The target is a MarR-family DNA-binding transcriptional regulator from Belnapia.

Target sequence: MSDDPDRQLQILCKTFLSEIRSDQPDLNLRQLAVLLVVYQTDELQTVRGLAKHLNISKPAVTRALDRLGEFGLVRREIDPKDRRSVLVQRTAGGAVMVRRLEAAMAQAVIILEPRATGQDKAGL

Starting nanobody, numbered sequentially along the chain: QLQLVESGGGLVQAGGSMRLSCAASGTILFMPLGWHRQAPGKQRELVAKIDVLGIKYDDSVKGRFTISRDNTKNTVYLQMNSLKVEDTAVYYCAATRVNLGRETYWGQGTQVTVSS

Predicted starting complex, target first:
Amino acid sequence: MSDDPDRQLQILCKTFLSEIRSDQPDLNLRQLAVLLVVYQTDELQTVRGLAKHLNISKPAVTRALDRLGEFGLVRREIDPKDRRSVLVQRTAGGAVMVRRLEAAMAQAVIILEPRATGQDKAGL
Amino acid sequence: QLQLVESGGGLVQAGGSMRLSCAASGTILFMPLGWHRQAPGKQRELVAKIDVLGIKYDDSVKGRFTISRDNTKNTVYLQMNSLKVEDTAVYYCAATRVNLGRETYWGQGTQVTVSS
Repeated sequence: MSDDPDRQLQILCKTFLSEIRSDQPDLNLRQLAVLLVVYQTDELQTVRGLAKHLNISKPAVTRALDRLGEFGLVRREIDPKDRRSVLVQRTAGGAVMVRRLEAAMAQAVIILEPRATGQDKAGL
Repeated sequence: QLQLVESGGGLVQAGGSMRLSCAASGTILFMPLGWHRQAPGKQRELVAKIDVLGIKYDDSVKGRFTISRDNTKNTVYLQMNSLKVEDTAVYYCAATRVNLGRETYWGQGTQVTVSS
């Protein structure tokens, strides 16, 4: 994968175009960020922890989780060790969606790779 | 299945430096990654981890160890500077697939021995 900033932005663009053209849920930036953090960290996240990590209010985190929950991408439960804390649990649907995003990004990398060709032998 | 292979361990004198490498058989780009160690008679402990939220080090290695990765080689590194005898351990690379059930892939480990 290239460290070129322009190539990295092209990969991001093609990834988003692939997802927008699909029939997958249309998440806003905040919802997508919450989803990706939940599925790319080892520990389970809390509403309070997400608010801190994302630097947004707890009500804003809750609204994002409500929307993600409507799509079956996360679910919430009260932390059995701290009943004032809400854990964000993963779902099969969320895992599948994150895997699809990963695959779309991998495909964008492949499409943007330079081709090796035999043009040097043409017409010479 | 994803395989992790550590290398770069060995014998080093106290105050020295060493770089460990962990080569993955497949992409680890989106997985939480870490280095752990296990000293004789002790439990395995986290040394350093990297995930989407950032990098964390155990207090005993802060300022001396640096975790990094090379995405083009699917490789994770641990640069260890100012080594101490108490850093002697088997060092393990770990990558975690986060889904409904967490699944952690471990390397076989590499011995680091720091002599006085």

All structures and binding outcomes described here are computed, not measured.

The first round makes Val52→Tyr/Leu53→Asp in the nanobody's CDR2. Val52 rests against target Val37 and Gln40, and Leu53 against target Val37, Thr41 and His53. The variant is predicted to bind far worse, with no reliable pose. A bulky ring and a carboxylate probably fit poorly where two aliphatic side chains lay, and the starting design remains the baseline.

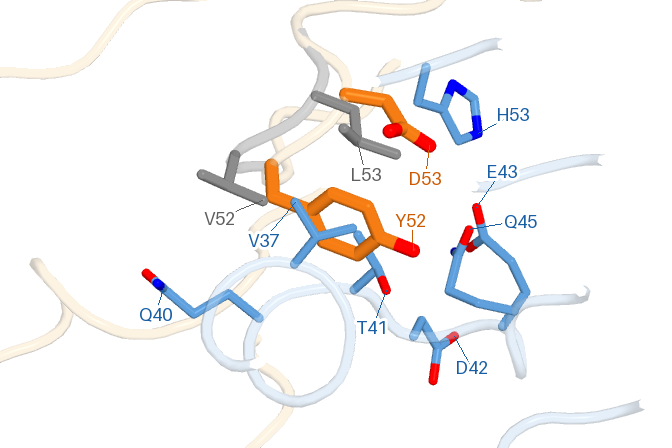
Val52→Tyr/Leu53→Asp overlaid on the earlier pose near target Val37, Gln40, Thr41 and His53, with old side chains gray, new ones orange and target residues blue. Each close-up shows one of several predicted models, with close polar atoms joined by dashes; some don't hold up in repeat predictions, and the text doesn't count them.

Round two tries Leu29→Pro/Leu100→Gly. Leu29, in CDR1, touches target Met1, while Leu100, in CDR3, lies on target Thr91 and Ala92. The design ranks lower. Pro29 has no lasting partner and Gly100 only grazes target Ala95 and Arg99, although binder Asp51 gains contact with target Thr41. Lost nonpolar surface or altered loop flexibility could be responsible.

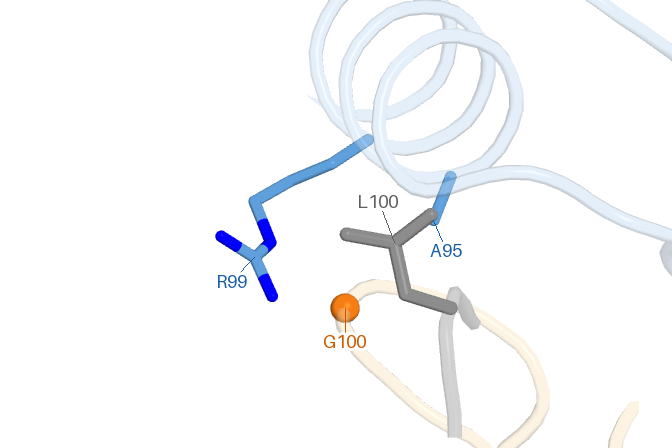
Leu100→Gly near target Ala95 and Arg99, with the old binder overlaid on the new pose.

Next comes Phe30→Asn/Val98→Tyr. The CDR1 phenylalanine lies against target Glu102 and Met105, and the CDR3 valine against target Tyr39 and Arg90. The modelled interaction is essentially unchanged, and the baseline stays. Asn30 hydrogen-bonds to target Glu102, and Tyr98 keeps the valine's partners while adding a hydrogen bond to Arg90. These gains may offset the loss of the phenyl ring and of binder Leu100's packing.

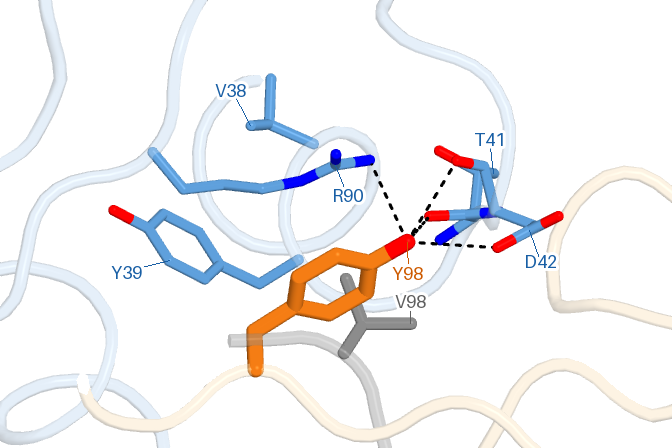
Val98→Tyr beside target Tyr39, Thr41 and Arg90.

Round four changes CDR1 with Met31→His/Pro32→Val. Met31 has no stable contact, and Pro32 sits on target Gln40 and Thr41. This variant is predicted to bind better and becomes the baseline. His31 also lacks a partner and Val32 keeps Thr41, but binder Val98 now reaches Thr41 too, and binder Arg97 lies against target Arg99 despite their like charges. The benefit may be indirect, with the loops settling differently once the proline is gone.

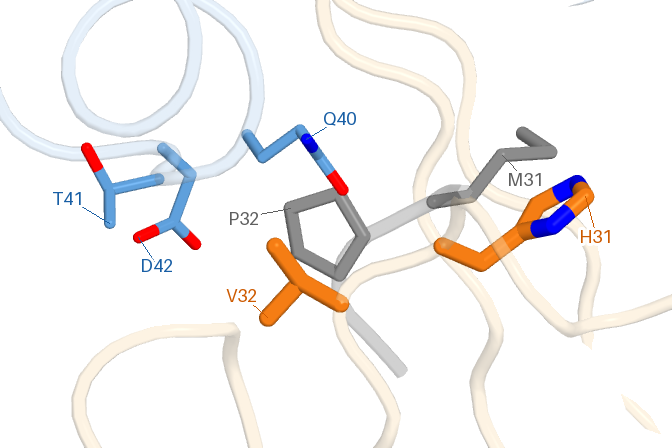
Met31→His/Pro32→Val with target Gln40, Thr41 and Asp42.

Val32→Leu/Val52→Glu/Val98→Tyr/Arg102→Lys spans all three loops. The three valines together cover target Val37, Tyr39 through Asp42, and Arg90, while Arg102 forms a salt bridge with Asp42. The result ranks far lower and cannot be placed with confidence. Since Tyr98 is tolerated in round three, suspicion falls on the other mutations, especially the charge replacing Val52.

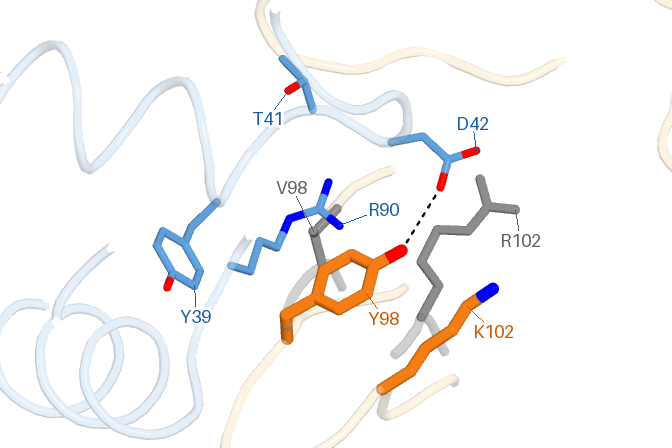
Val98→Tyr/Arg102→Lys near target Tyr39, Thr41, Asp42 and Arg90.

Round six introduces Val32→Tyr/Lys49→Tyr/Asp51→Tyr/Lys56→Asn. Val32 touches target Thr41, Lys49 pairs with target Asp42 and Glu43, and Asp51 and Lys56 both lie near Glu43. The modelled interaction gets much weaker, and no dependable pose emerges. Three tyrosines may crowd this target loop, and removing both lysines takes positive charge away from its acids.

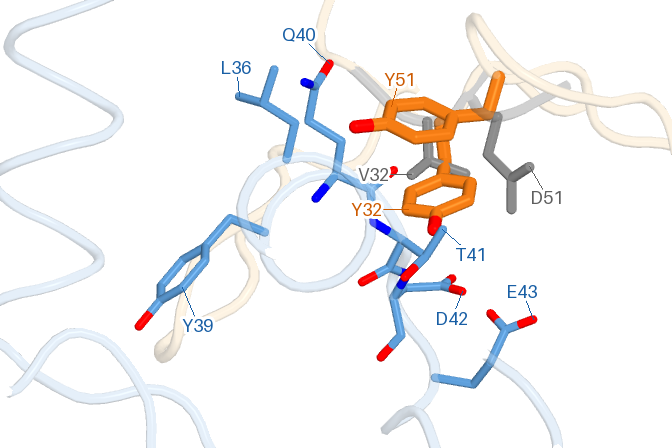
Val32→Tyr/Asp51→Tyr superposed on the earlier pose beside target Tyr39 through Glu43.

With Phe30→His/Leu53→Gln, polar groups replace the ring on target Glu102 and Met105 and the leucine on target Val37, Thr41 and His53. The pair ranks far below the baseline. His30 retains only Glu102, whereas Gln53 keeps the leucine's partners and hydrogen-bonds to target Thr41 and Gln45. Binder Val32 and Val98 both lose Thr41. The new hydrogen bonds apparently fail to repay the lost packing and the cost of taking polar groups out of water.

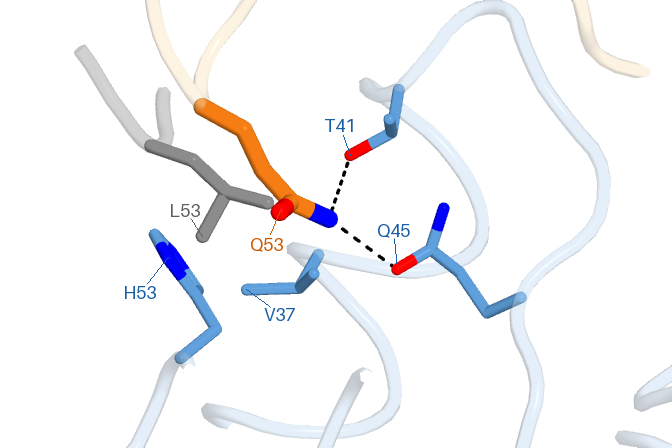
Leu53→Gln among target Val37, Thr41, Gln45 and His53.

Round eight combines Lys49→Arg/Leu53→His/Lys56→Val/Arg97→Tyr. Lys49 bridges target Asp42 and Glu43, Lys56 brushes Glu43, Leu53 covers the patch around target Val37, and Arg97 pairs with target Glu102 beside Arg99. Predicted binding is far worse. Without a trustworthy pose the cause is uncertain, though Leu53 again gives way to a more polar residue.

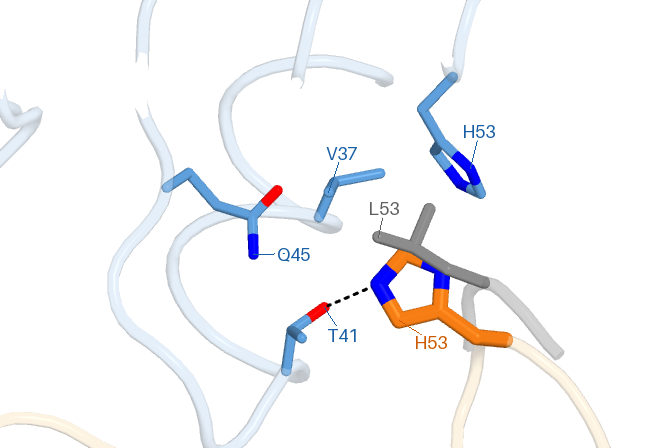
Leu53→His with target Val37, Thr41, Gln45 and His53.

Val32→Pro/Asn99→Thr restores the original proline where valine touches target Thr41, and replaces a CDR3 asparagine that skims target Arg90, Ala95 and Arg99. The variant ranks lower. Pro32 again meets target Gln40 and Thr41, Thr99 makes little contact, and binder Val98 loses Thr41. This mirrors round four and suggests that valine suits position 32 better, although neither round changes it alone.

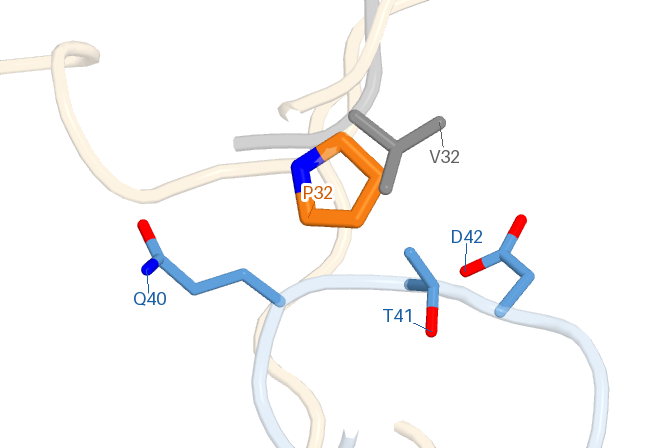
Val32→Pro beside target Gln40, Thr41 and Asp42.

Round ten makes Val98→Ile/Asn99→Met, changing the valine that meets target Tyr39, Thr41, Asp42 and Arg90 along with its lightly engaged neighbour. The ranking hardly moves, and neither mutation is kept. Ile98 holds the same partners, and Met99 lies across target Ala95, Val98 and Arg99. Binder Arg97, Leu100 and Arg102 each give up some packing, which may cancel the gain.

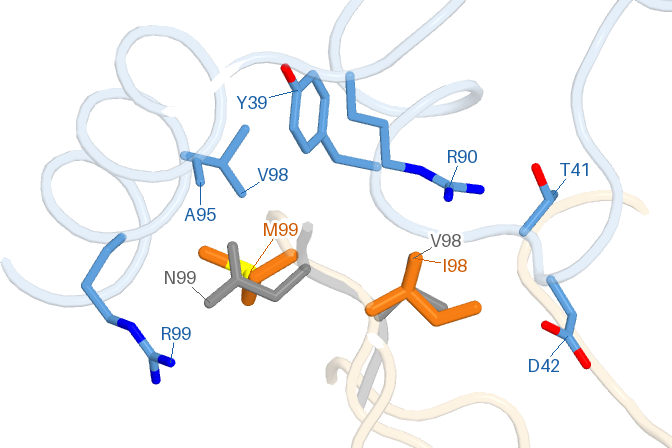
Val98→Ile/Asn99→Met with target Tyr39, Arg90, Ala95, Val98 and Arg99.

Arg97→Gln/Asn99→Ser alters the same asparagine, together with the arginine lying between an attractive target Glu102 and a repulsive target Arg99. The modelled interaction gets stronger, and both mutations enter the baseline. Gln97 and Ser99 each hydrogen-bond to Glu102. Ser99 also touches target Val98 and makes a backbone hydrogen bond with target Arg99. Relief of repulsion and a close polar fit may both contribute.

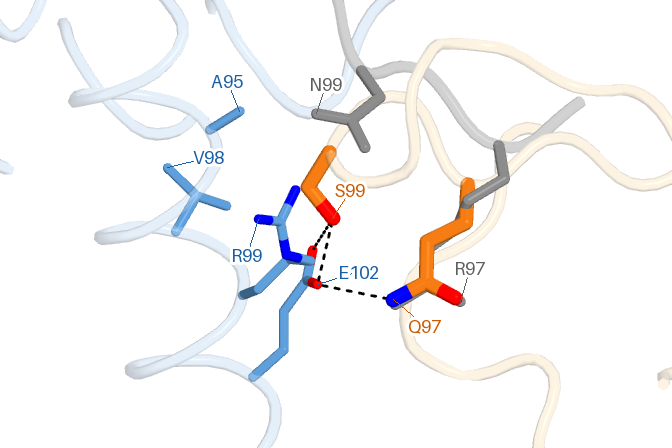
Arg97→Gln/Asn99→Ser facing target Ala95, Val98, Arg99 and Glu102.

Round twelve tests Phe30→Leu/Ser99→Tyr. Phe30 now lies on target Glu102, Met105 and Ala106, and Ser99 engages target Val98, Arg99 and Glu102. The design is predicted to bind worse. Leu30 touches target Gln40 and Glu102, while Tyr99 packs more widely and still bonds to Glu102 but lacks the backbone hydrogen bond. Losing that bond or the ring at position 30 may outweigh the added contact.

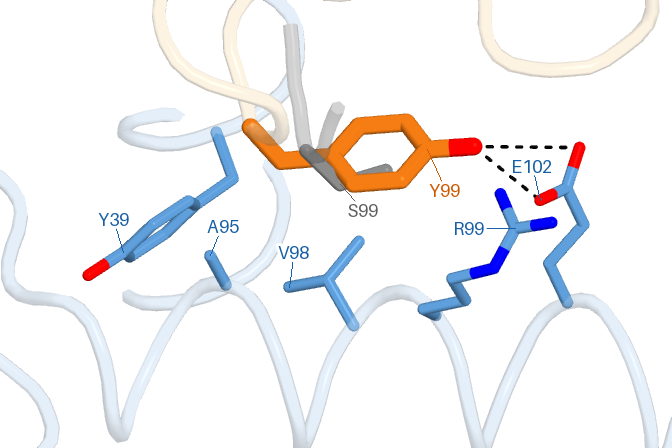
Ser99→Tyr among target Tyr39, Ala95, Val98, Arg99 and Glu102.

Phe30→Glu/Val52→Tyr/Leu53→Ala/Arg102→Leu changes the ring beside target Glu102, both CDR2 residues on target Val37, and an arginine now close to target Arg90. It ranks far lower, with no convincing pose. Plausibly, an acid beside Glu102 and a reshaped CDR2 pair disturb two separate areas of packing at once.

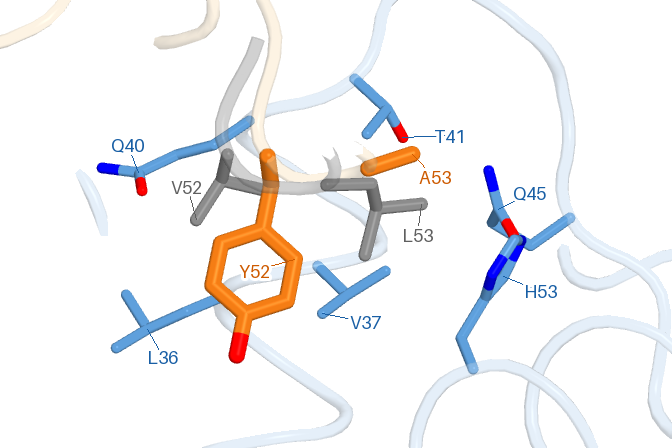
Val52→Tyr/Leu53→Ala laid over the earlier pose near target Val37, Gln40, Thr41 and His53.

Round fourteen brings Leu29→Phe/Gln97→Arg/Gly101→Glu/Arg102→Leu. Leu29 and Gly101 have no persistent contacts, Gln97 bonds to target Glu102, and Arg102 sits near target Arg90. The variant ranks higher and becomes the baseline. Phe29 spreads along a target helix over Glu102, Met105, Ala106 and Val109, while binder Phe30 leaves Met105 and gains target Leu36 and Gln40. Leu102 rests on target Asp42, Glu101 finds no steady partner, and Arg97 is again near target Arg99. The new aromatic packing and the removal of a positive charge near Arg90 are likely contributors, but no mutation is isolated.

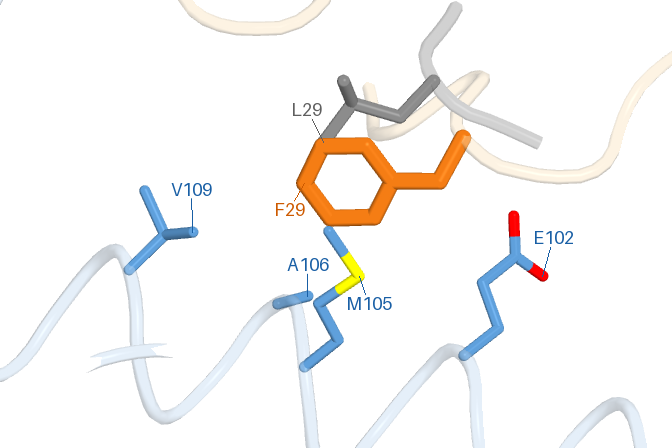
Leu29→Phe with target Glu102, Met105, Ala106 and Val109.

Val32→Asn/Asp51→Glu/Arg97→Asp/Leu100→Asn follows. Val32 touches target Thr41 and Asp42, Leu100 touches target Thr91, and Asp51 and Arg97 each face like charges. The modelled interaction becomes far weaker and the pose uncertain. Making two nonpolar contacts polar may be costly, and Asp97 could simply trade repulsion from target Arg99 for repulsion from target Glu102.

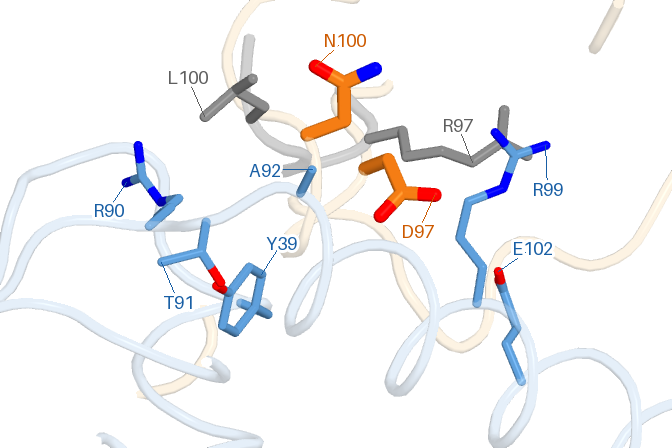
Arg97→Asp/Leu100→Asn overlaid on the earlier pose near target Thr91, Arg99 and Glu102.

In round sixteen, Phe30→Arg/Asp51→Asn replaces a ring surrounded by target Leu36, Gln40, Val98, Leu101 and Glu102, and neutralizes the acid near target Asp42 and Glu43. The variant is predicted to bind far worse and has no reliable placement. Removing the acid should ease repulsion, so a charge in the largely nonpolar site of Phe30 is the readier explanation, though Asn51 cannot be cleared.

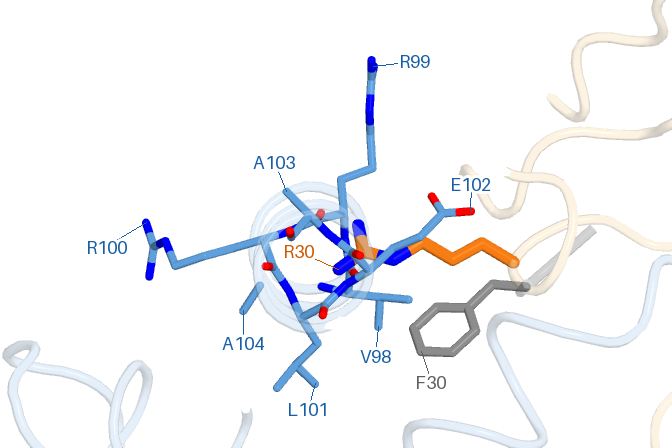
Phe30→Arg superposed on the earlier pose beside target Val98, Leu101 and Glu102.

Asp51→Asn/Val98→Asn repeats that neutralization and changes the valine lying on target Tyr39, Gln40, Thr41 and Arg90. The ranking falls steeply. Asn51 hydrogen-bonds to target Asp42, and Asn98 bonds to the backbone of Thr41 but packs only against Tyr39 and Arg90. Position 98 seems to need the nonpolar surface that valine, isoleucine and tyrosine all offer, although Asn51 may share the blame.

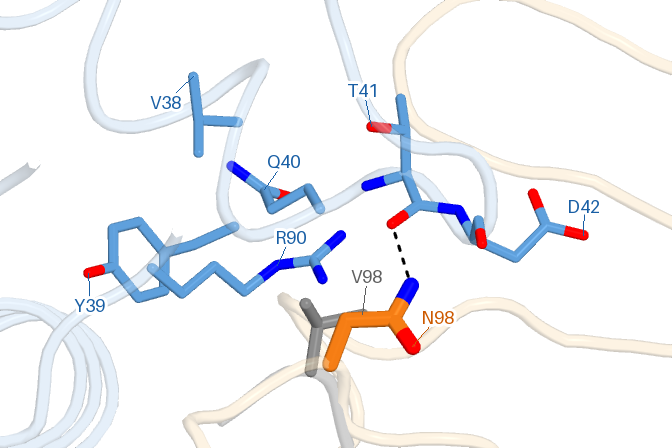
Val98→Asn among target Tyr39, Gln40, Thr41 and Arg90.

Round eighteen applies Phe30→Asn/Asp51→Tyr to the ring between target Leu36 and Leu101 and the acid near target Asp42 and Glu43. Binding is predicted to be much worse, with no well-defined pose. Asn30 is tolerated in round three, so either Tyr51 is at fault or the ring matters more in its present surroundings.

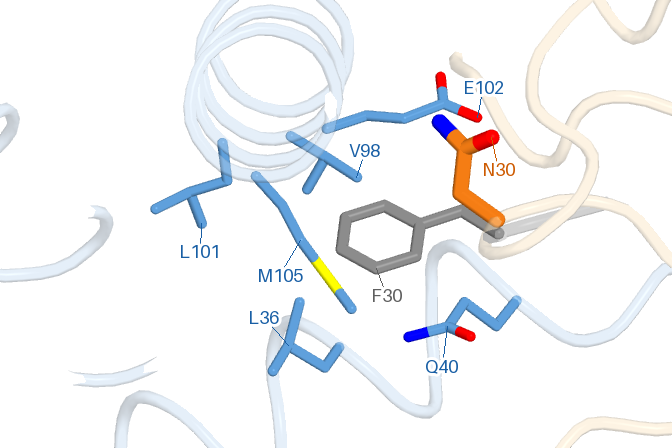
Phe30→Asn placed on the earlier pose with target Leu36, Gln40, Val98, Leu101 and Glu102.

Phe30→Gly/Arg97→Tyr removes the side chain from that same site and replaces the arginine near target Arg99. The variant ranks far lower, and its pose is unresolved. Glycine would leave the site empty and loosen CDR1, a plausible cause, although the tyrosine's part is unknown.

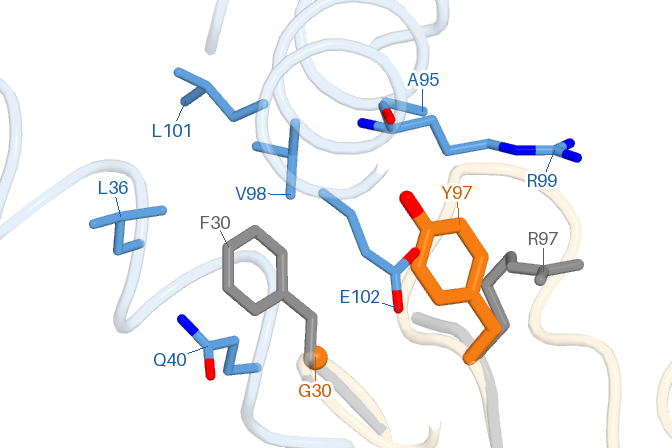
Phe30→Gly/Arg97→Tyr overlaid on the earlier pose near target Leu36, Gln40, Arg99 and Leu101.

The best design is the baseline from round fourteen, which ranks far above the start and has a confidently predicted interface. It carries Leu29→Phe/Met31→His/Pro32→Val/Asn99→Ser/Gly101→Glu/Arg102→Leu, with position 97 back at its original arginine.

Final sequence: QLQLVESGGGLVQAGGSMRLSCAASGTIFFHVLGWHRQAPGKQRELVAKIDVLGIKYDDSVKGRFTISRDNTKNTVYLQMNSLKVEDTAVYYCAATRVSLELETYWGQGTQVTVSS

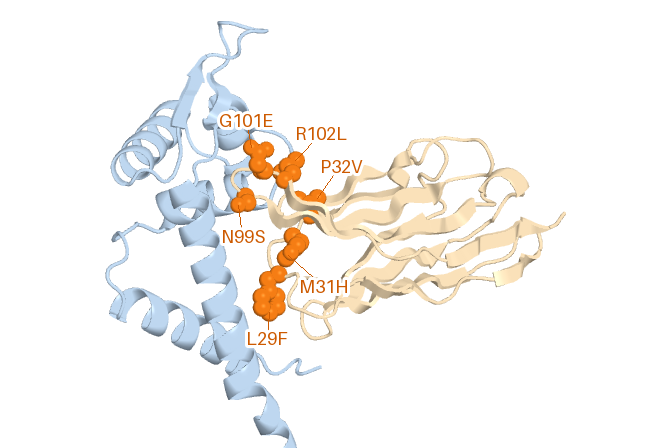
The final complex, with the target pale blue, the binder pale orange and side chains that differ from the start as orange spheres.

Against this target, the predictions favor nonpolar packing from all three loops. In CDR1 they favor phenylalanine at 29, along target Met105, Ala106 and Val109, and at 30, between target Leu36 and Leu101, with valine over proline at 32. In CDR2 they favor aliphatic Val52 and Leu53 on target Val37, with Lys49 retained opposite target Asp42 and Glu43. In CDR3 they favor valine or isoleucine at 98 against target Tyr39 and Arg90, a small hydrogen-bonding serine at 99, and leucines at 100 and 102. Because the mutations come in groups, each preference is an inference.

The predictions disfavor combinations that put polar or charged residues at binder positions 52 and 53, asparagine at 98, or a replacement for Phe30 once Phe29 is present. Every variant that changes binder Asp51 also ranks far lower despite its acidic neighbours, though always alongside other mutations. Where a new hydrogen bond comes at the expense of a well-packed nonpolar side chain, the modelled interaction at best breaks even.